The target is PepA, a flocculation-associated PEP-CTERM protein from Salinimonas. The site is a stretch of strands, rich in glycine, threonine and aromatic residues, with an acidic patch on one side and loops around its rim.

Target sequence: MKTTSMIKSIALTVGLMASYSSHAGFMQYTVDESAAYPSGGTLESDKINGGYVETLVFDGAGNFTANAVATFGLFYDEGLVVRGSGLNQAYSLYATFTSTATVTPKADGFNFTGTEGEFKVFLDRNVDTTIDSVNTLNLLNTADDFFLGSSSTLGKNLGSYTVVGGVETTSFNFDFLDFSLTSDGEDFFVAPRPFATAININGDFDAFNPSGSQVTTGDVSAQFYDVPEPSTLAVLALGLLGLGAARRKAK

The starting design is a 64-residue minibinder with two helices: QPLDLQEVQELVKQGRRKVRKIRRLVREQRRRENGPDPADDAADAADDAADDELDEYLDERYGR

This is the structural model for those sequences.
Amino acid sequence: MKTTSMIKSIALTVGLMASYSSHAGFMQYTVDESAAYPSGGTLESDKINGGYVETLVFDGAGNFTANAVATFGLFYDEGLVVRGSGLNQAYSLYATFTSTATVTPKADGFNFTGTEGEFKVFLDRNVDTTIDSVNTLNLLNTADDFFLGSSSTLGKNLGSYTVVGGVETTSFNFDFLDFSLTSDGEDFFVAPRPFATAININGDFDAFNPSGSQVTTGDVSAQFYDVPEPSTLAVLALGLLGLGAARRKAK
Amino acid sequence: QPLDLQEVQELVKQGRRKVRKIRRLVREQRRRENGPDPADDAADAADDAADDELDEYLDERYGR
């Protein structure tokens, strides 16, 4: 008689993905939009939301490769839209994802787990970057874009595609560790220092057929978090257990 | 034909809204046939959150 409890747990994860994706540790950061356009101001944010297009190529042996372009639409802070941003008016932000993954069947669908991955974030200063098509995802007009930061260390991750009674439920949740800013990235993400060392990418998708090549689309959110140094982590873990865990970890 | 990233964002999010609407109709039919199911209620809540995010994007982009 715990089906309801398990369903509530799954629904909680899905229903809170946009505002509660990774527990305890998502970092508030300061963006200086003057790095993107001269009249830009500063803002604070703890989440960037957007959409993506992805090409999946399955090998027929339980693996796929993925290439995606994500475009970011809004900054959020504490569950609220950050108003007055120049994003998508004076500049744009986009990311590229590449990954390899394995697919595991389950009773009502599939799970997938990334085996390798790379995540890169870019700033399009004049809002002229395009993709050539949703099938090939080649970026155009990128010569003047700023490369802000990246990670090629894929951490804990899981994707899920489930169909029950004709209703699809989809999610992915991927951590990228060892995230680092470029010098251009430091001009845009100006606080805290040191900046976050990890980014979580989570969202949904419209289709998953583990055969051949396909294009899929979905919603995506990106949230930074801090991974303390090993000795600091041990002390903080003990302290947080004793103090009831504070939300603010920015230092 | 090349697509600008803002057009891509809007097309993706609008397409996802249509898919969510169809999936909600299927869940409503299932409720009528089989009664309430917490998983369906949770999926409706997730869809509402995603729809709110799209509305917020459009409001900010178009100055509403």
């Amino acid at each position: 008689m715990k089906t309801t409890s398990m369903i509530k747990s799954i629904a909680l994860t899905v229903g809170l993905m946009a505002s509660y994706s990774s527990h305890a540790g998502f970092m508030q950061y300061t963006v200086d939009e003057s790095a993107a356009y001269p009249s830009g101001g500063t803002l604070e944010s703890d989440k960037i939301n957007g959409g993506y297009v992805e090409t999946l190529v399955f090998d027929g042996a339980g693996n796929f490769t993925a290439n995606a372009v994500a475009t970011f639409g809004l900054f959020y802070d504490e569950g609220l839209v950050v108003r007055g941003s120049g994003l998508n008016q004076a500049y744009s932000l986009y990311a590229t994802f590449t990954s390899t993954a394995t697919v595991t069947p389950k009773a009502d669908g599939f799970n997938f787990t990334g085996t390798e991955g790379e995540f890169k974030v870019f700033l399009d200063r004049n809002v002229d970057t395009t993709i050539d098509s949703v099938n090939t995802l080649n970026l155009l007009n990128t010569a003047d874009d700023f490369f802000l930061g990246s990670s090629s260390t894929l951490g804990k991750n899981l994707g899920s595609y489930t169909v029950v009674g004709g209703v699809e439920t989809t999610s992915f949740n991927f951590d990228f560790l060892d995230f680092s800013l470029t010098s251009d990235g430091e001009d845009f993400f100006v606080a805290p220092r040191p900046f976050a060392t990890a980014i979580n990418i989570n969202g949904d998708f419209d289709a998953f057929n583990p055969s051949g090549s396909q294009v899929t689309t979905g919603d995506v959110s990106a949230q930074f978090y801090d991974v303390p140094e090993p000795s600091t982590l041990a002390v903080l873990a003990l302290g947080l257990l004793g103090l009831g865990a504070a939300r603010r970890k920015a230092k | 034909q090349p697509l600008d990233l803002q057009e891509v964002q809007e097309l993706v999010k609008q397409g996802r809204r249509k898919v969510r609407k169809i999936r909600r109709l299927v869940r409503e039919q299932r409720r009528r046939e089989n009664g309430p199911d917490p998983a369906d209620d949770a999926a409706d809540a997730a869809d509402d959150a995603a729809d709110d995010e799209l509305d917020e994007y459009l409001d900010e982009r178009y100055g509403r």

All structures and binding outcomes described here come from computation, not measurement. At the start, the binder's first helix runs from L5, against target T71 and Y94, past target D204 and D219, to R30 beside target V167. The second helix meets target N49, L74 and Y76.

Computed for P38→I: far weaker binding than the starting parent. Binder P38 has no stable contact with the target, and the variant cannot be placed reliably, so contacts do not explain the loss. Proline may help start the second helix.

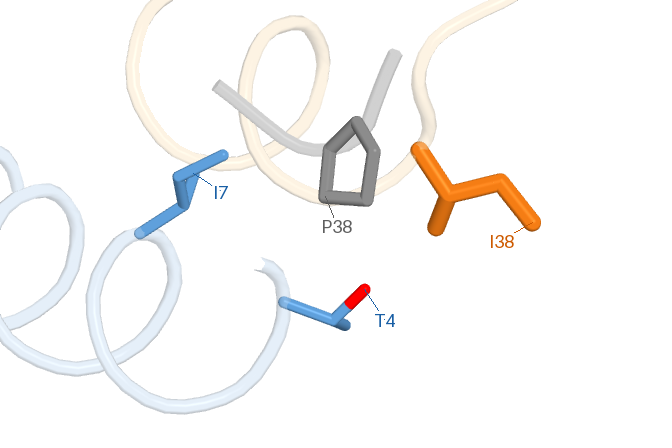
P38→I overlaid on the parent's pose near target T4 and I7, with the old side chain gray, the new one orange and target residues blue. Only one of the repeated predictions is pictured each time, with dashes for its possible hydrogen bonds; the text follows the consensus of the predictions, so the two can differ.

Computationally, the design carrying R27→P and E56→K binds far less favorably than the parent. Binder R27 only grazes target V167, while E56 hydrogen-bonds to target Y76 and rests against V81. No dependable binding mode emerges. Proline probably disrupts the first helix, though the charge reversal may also contribute.

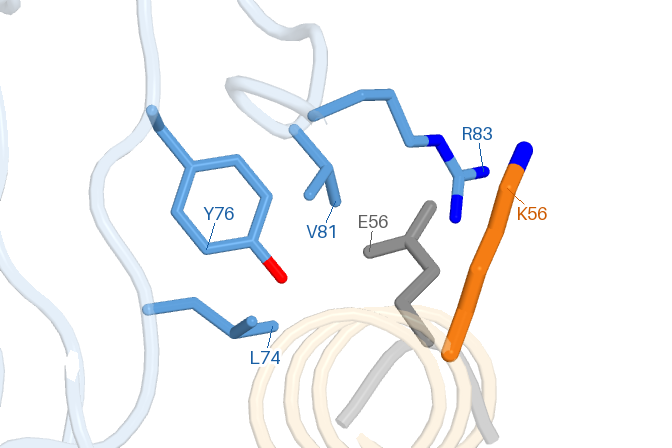
E56→K overlaid on the parent's pose, with target L74, Y76, V81 and R83.

Against the target, the V12→T, A46→L and Y57→D design is predicted to perform far worse than the parent. Binder V12 covers target T217 and G218, Y57 covers target G73 and L74, and A46 makes little contact. The variant's placement is uncertain, but polar groups plausibly fit poorly at both packing positions.

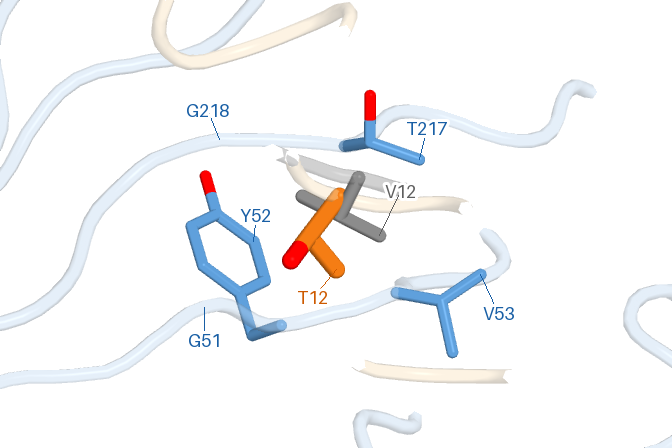
V12→T beside target G51, Y52, V53, T217 and G218.

Computed for E60→V: tighter binding. Binder E60 lies against target L74 and R83 and hydrogen-bonds to the G84 backbone. Valine keeps only the L74 contact and a hydrogen bond from its own backbone to target Q89. A small nonpolar group may suit that leucine better than a partly buried charge. This design becomes the parent.

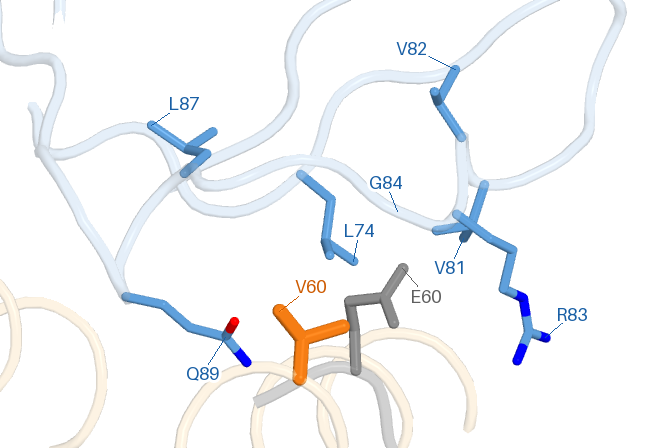
E60→V among target L74, R83, G84 and Q89.

With L3→R, R23→K and E56→P, the computed binding compares very unfavorably with the parent's. Binder L3 pairs its backbone with target I131, while binder R23 and E56 form salt bridges with target E168 and R83, respectively. The variant has no trustworthy orientation. Proline within the second helix is a likely culprit, but its effect is not isolated.

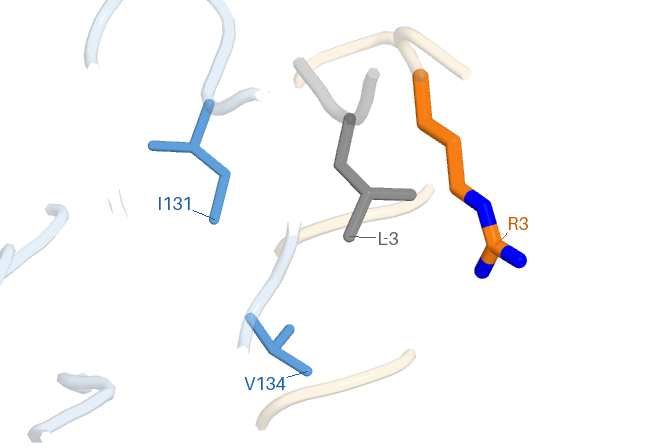
L3→R overlaid on the parent's pose, near target I131 and V134.

The V12→I design is predicted to perform on par with the parent. Isoleucine keeps valine's contacts with target G51 and T217 and also reaches Y52. The extra carbon fits without an evident benefit, so the parent stays.

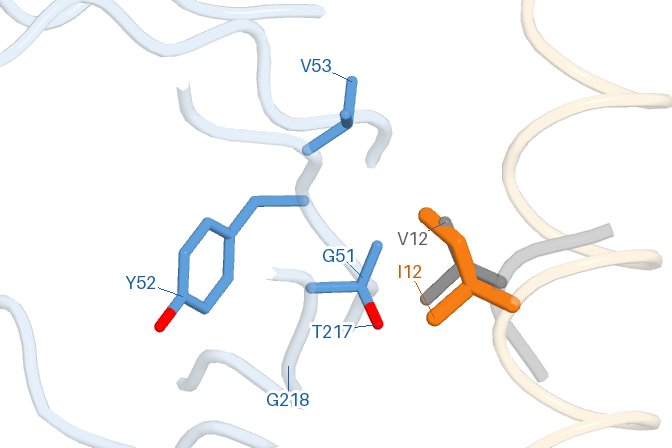
V12→I with target G51, Y52, V53 and T217.

Computed for L3→F: weaker binding. The backbone hydrogen bond to target I131 survives, and the ring adds packing against target I131 and S133. Elsewhere, binder Q9 loses a hydrogen bond to the target G51 backbone and E53 loses its packing with target N49, suggesting that the ring shifts the binder's seating.

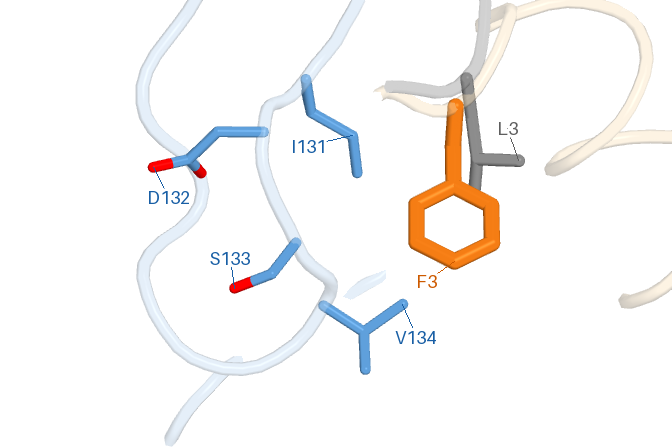
L3→F alongside target I131, D132, S133 and V134.

Computationally, the binder carrying Q1→L and L5→H binds far less favorably than the parent. Binder Q1 is peripheral, but L5 nestles against target T71, Y94 and T129. The new complex is too uncertain to read. Putting polar histidine in leucine's packing site seems the likelier cause.

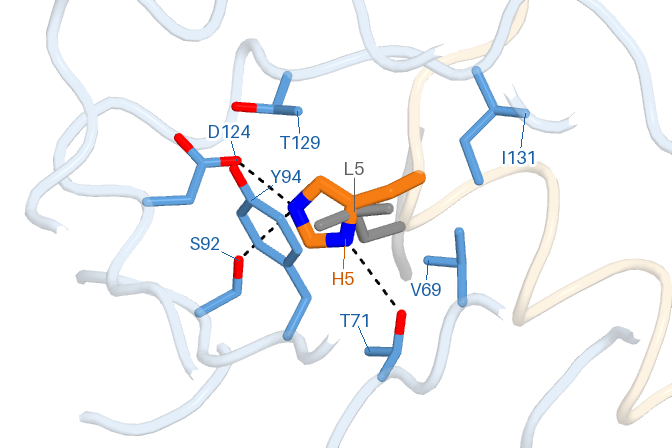
L5→H among target T71, Y94, T129 and I131.

Against the target, the V12→R and Y57→K design is expected to perform far worse than the parent. Binder V12 and Y57 lie over target G51 and G73, respectively, and the variant finds no reliable fit. Glycine leaves the strand backbone exposed, a surface that probably accommodates long, charged side chains poorly at these close-packed spots.

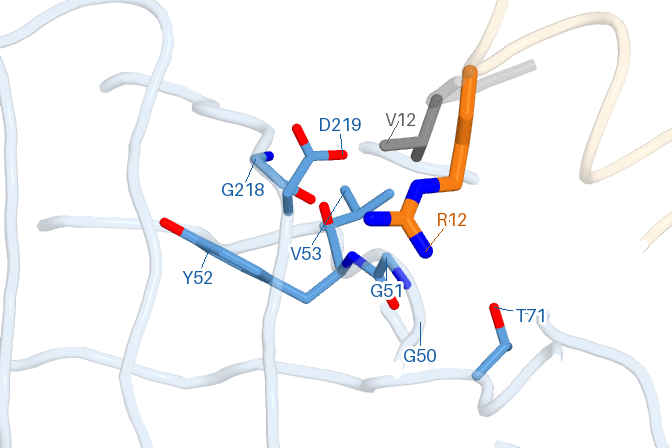
V12→R overlaid on the parent's pose, with target G51, Y52, T71 and D219.

Computed for Q6→L with V8→Q: far weaker binding. Binder Q6 hydrogen-bonds to target N88 and S92, while V8 sits against target T71 and I131. Leucine cannot make those bonds, and glutamine brings an amide to a nonpolar contact. Either could explain why no convincing complex forms in the model.

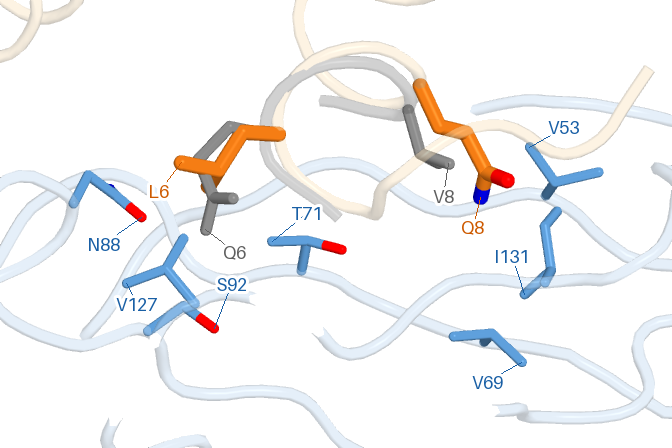
V8→Q and Q6→L with target T71, N88, S92 and I131.

With D4→S and V12→I, the binder is computed to bind far more favorably than the parent. Binder I12 again reaches target Y52, and serine, like aspartate, only brushes target T129 and T130. Binder L5 gains contact with target I131, and R16 gains a salt bridge with target D219. Since V12→I alone is neutral, D4→S appears to matter, by itself or together with isoleucine. Removing the charge may let the binder's N-terminus settle against the target loop. Both replacements carry forward.

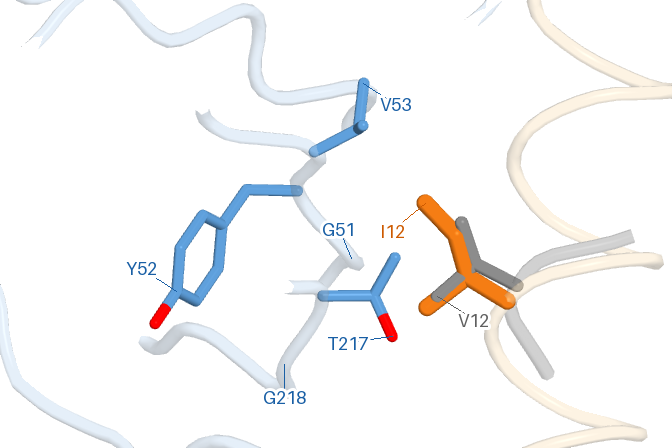
V12→I, in the design that also carries D4→S, near target G51, Y52 and T217.

The V19→T and E53→A design performs worse than this new parent in the prediction. Binder position 19 has no lasting contact with either side chain. E53, however, hydrogen-bonds to target N49 and Y76, which alanine scarcely reaches. Losing those bonds is the more direct explanation, even though binder K13 and E56 pick up the same partners.

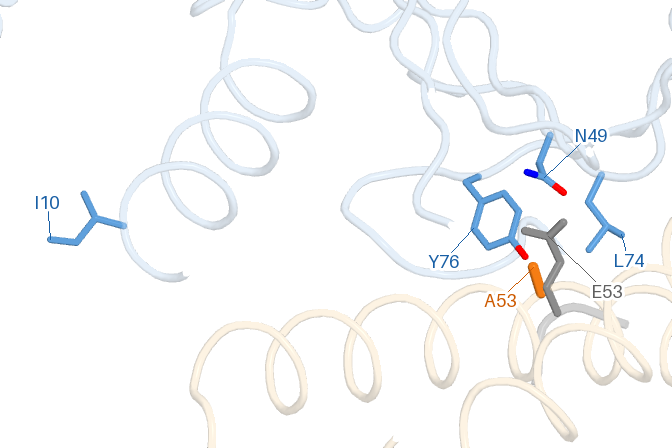
E53→A facing target N49, L74 and Y76.

Computed for L5→D: far weaker binding. In the parent, binder L5 is surrounded by target T71, Y94, T129 and I131, and with aspartate the binder has no well-defined position. This single replacement isolates position 5, where the loss probably reflects both missing hydrophobic packing and the cost of burying a charge.

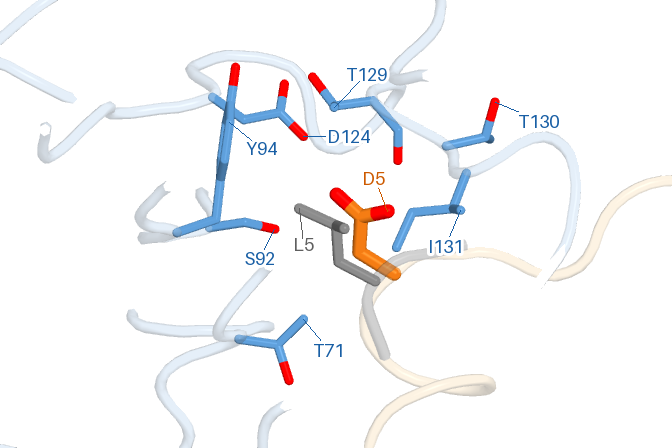
L5→D overlaid on the parent's pose, among target T71, Y94, T129 and I131.

Computationally, the design carrying S4→D, R16→F and E56→A binds far less favorably than the parent. Phenylalanine lies against target D204, F205 and D206 but gives up arginine's salt bridges with target D204 and D219. Alanine loses the bridge to target R83. Position 4 remains marginal in its contacts, yet restoring aspartate undoes a change implicated in the earlier gain. This design alone cannot separate these effects.

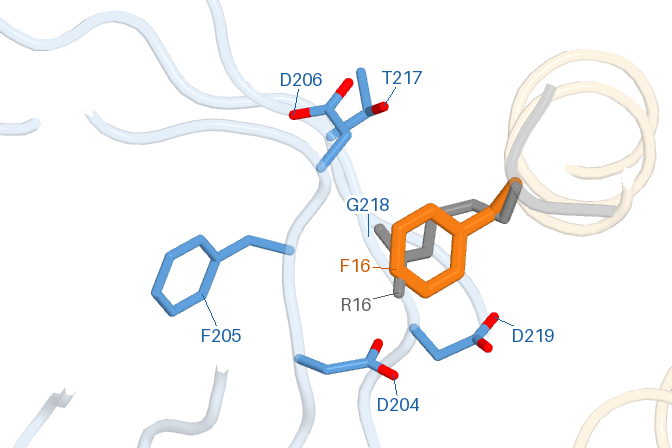
R16→F beside target D204, F205, D206 and D219.

Against the target, the R30→F and Y57→Q design is predicted to perform far worse than the parent. Binder R30 hydrogen-bonds to the target V164 backbone and contacts V167, whereas phenylalanine meets target G165. Glutamine at 57 still covers target G73 and L74 but loses N88, as does binder Q6. A loosened hold on either target loop could be responsible.

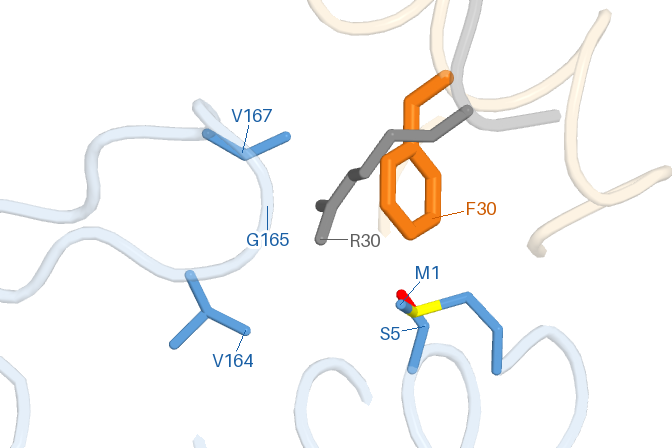
R30→F near target V164, G165 and V167.

Computed for Q6→E, A45→D and E56→A: weaker binding. Glutamate at 6 stays against target N88 but loses the hydrogen bonds to N88 and S92, perhaps because it lacks glutamine's donor group. Alanine at 56 again drops the salt bridge with target R83, and binder position 45 stays off the interface. No one replacement can be assigned the loss.

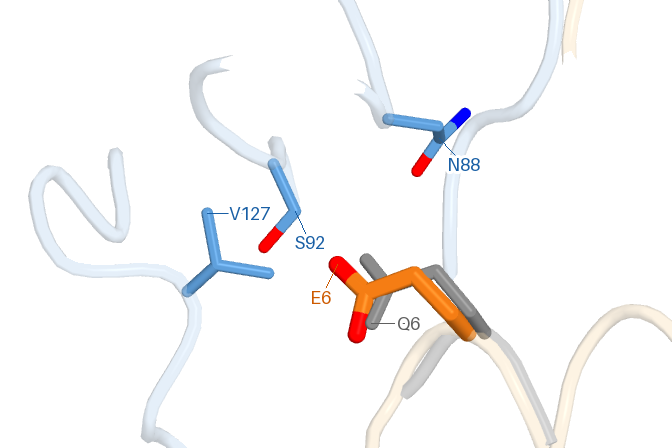
Q6→E with target N88, S92 and V127.

With A46→G and A49→P, modelled binding is far less favorable than the parent's. Neither binder alanine holds a contact with the target, and the variant cannot be positioned with confidence. Glycine and proline both tend to destabilize helices, so damage to the second helix is the likely explanation.

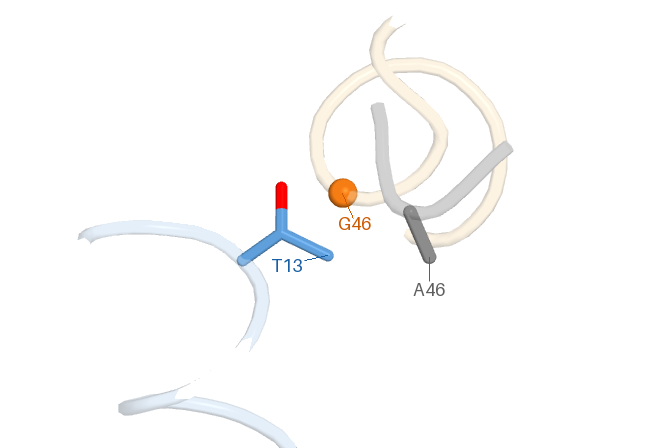
A46→G overlaid on the parent's pose, near target T13.

Against the target, the R16→F, R30→V and E56→A design is predicted to perform better than the parent. Binder F16 trades salt bridges for packing across target D204, F205, D206 and D219. V30 keeps the contact with target V167, A56 makes little contact, and binder R23 gains a hydrogen bond to target T170. R16→F and E56→A also appear in the much poorer design containing S4→D, so the difference lies in serine at 4, valine at 30, or both. All three replacements are kept.

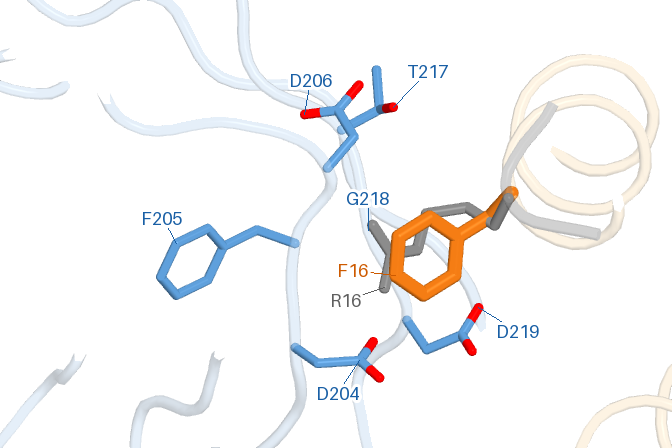
R16→F, in the design that also carries R30→V and E56→A, with target D204, F205, D206 and D219.

This last design is the best overall and is predicted to bind far better than the start. It carries D4→S, V12→I, R16→F, R30→V, E56→A and E60→V, and its interface is modelled with confidence.

Final sequence: QPLSLQEVQELIKQGFRKVRKIRRLVREQVRRENGPDPADDAADAADDAADDELDAYLDVRYGR

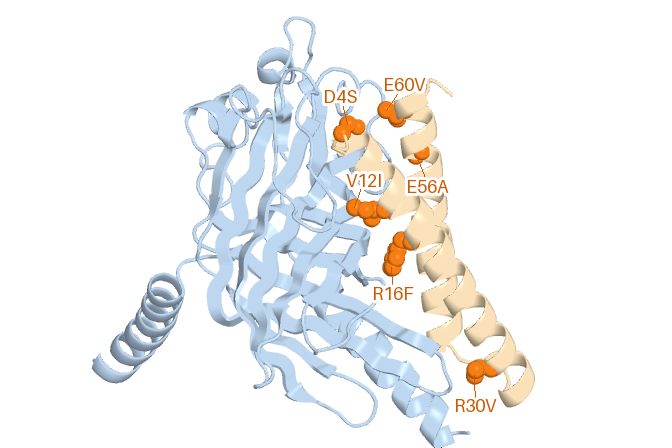
The final complex, with the target pale blue, the binder pale orange and the side chains that differ from the start as orange spheres.

The predictions favor a binder whose first helix lays nonpolar side chains along the target's strands. Leucine at 5, against target T71, Y94, T129 and I131, has the clearest support. Valine at 8 and valine or isoleucine at 12 continue that surface. Near the N-terminus, serine is preferred to aspartate at 4, at least alongside I12, and leucine to phenylalanine at 3. Farther along, binder V26 and V30 cover target V167.

Polar contacts flank this packing in the best model. Binder Q6 hydrogen-bonds to target N88 and S92, and Q9 to target T71 and G73. Binder K13 and R20 pair with target D219, and R23 with target E168, although none of these is tested alone. With those charges present, position 16 can be aromatic despite its acidic surroundings.

On the second helix, the favored designs keep E53 for target N49 and Y76, and Y57 over target G73, L74 and N88. Valine is preferred to glutamate at 60, and position 56 can be alanine in a suitable combination. The predictions argue against a charge at 5 and against exchanging P38 for isoleucine. Less directly, since the replacements come in groups, they also disfavor polar or charged substitutes at 8, 12 and 57, and new prolines or glycines within the helices, even where these do not touch the target.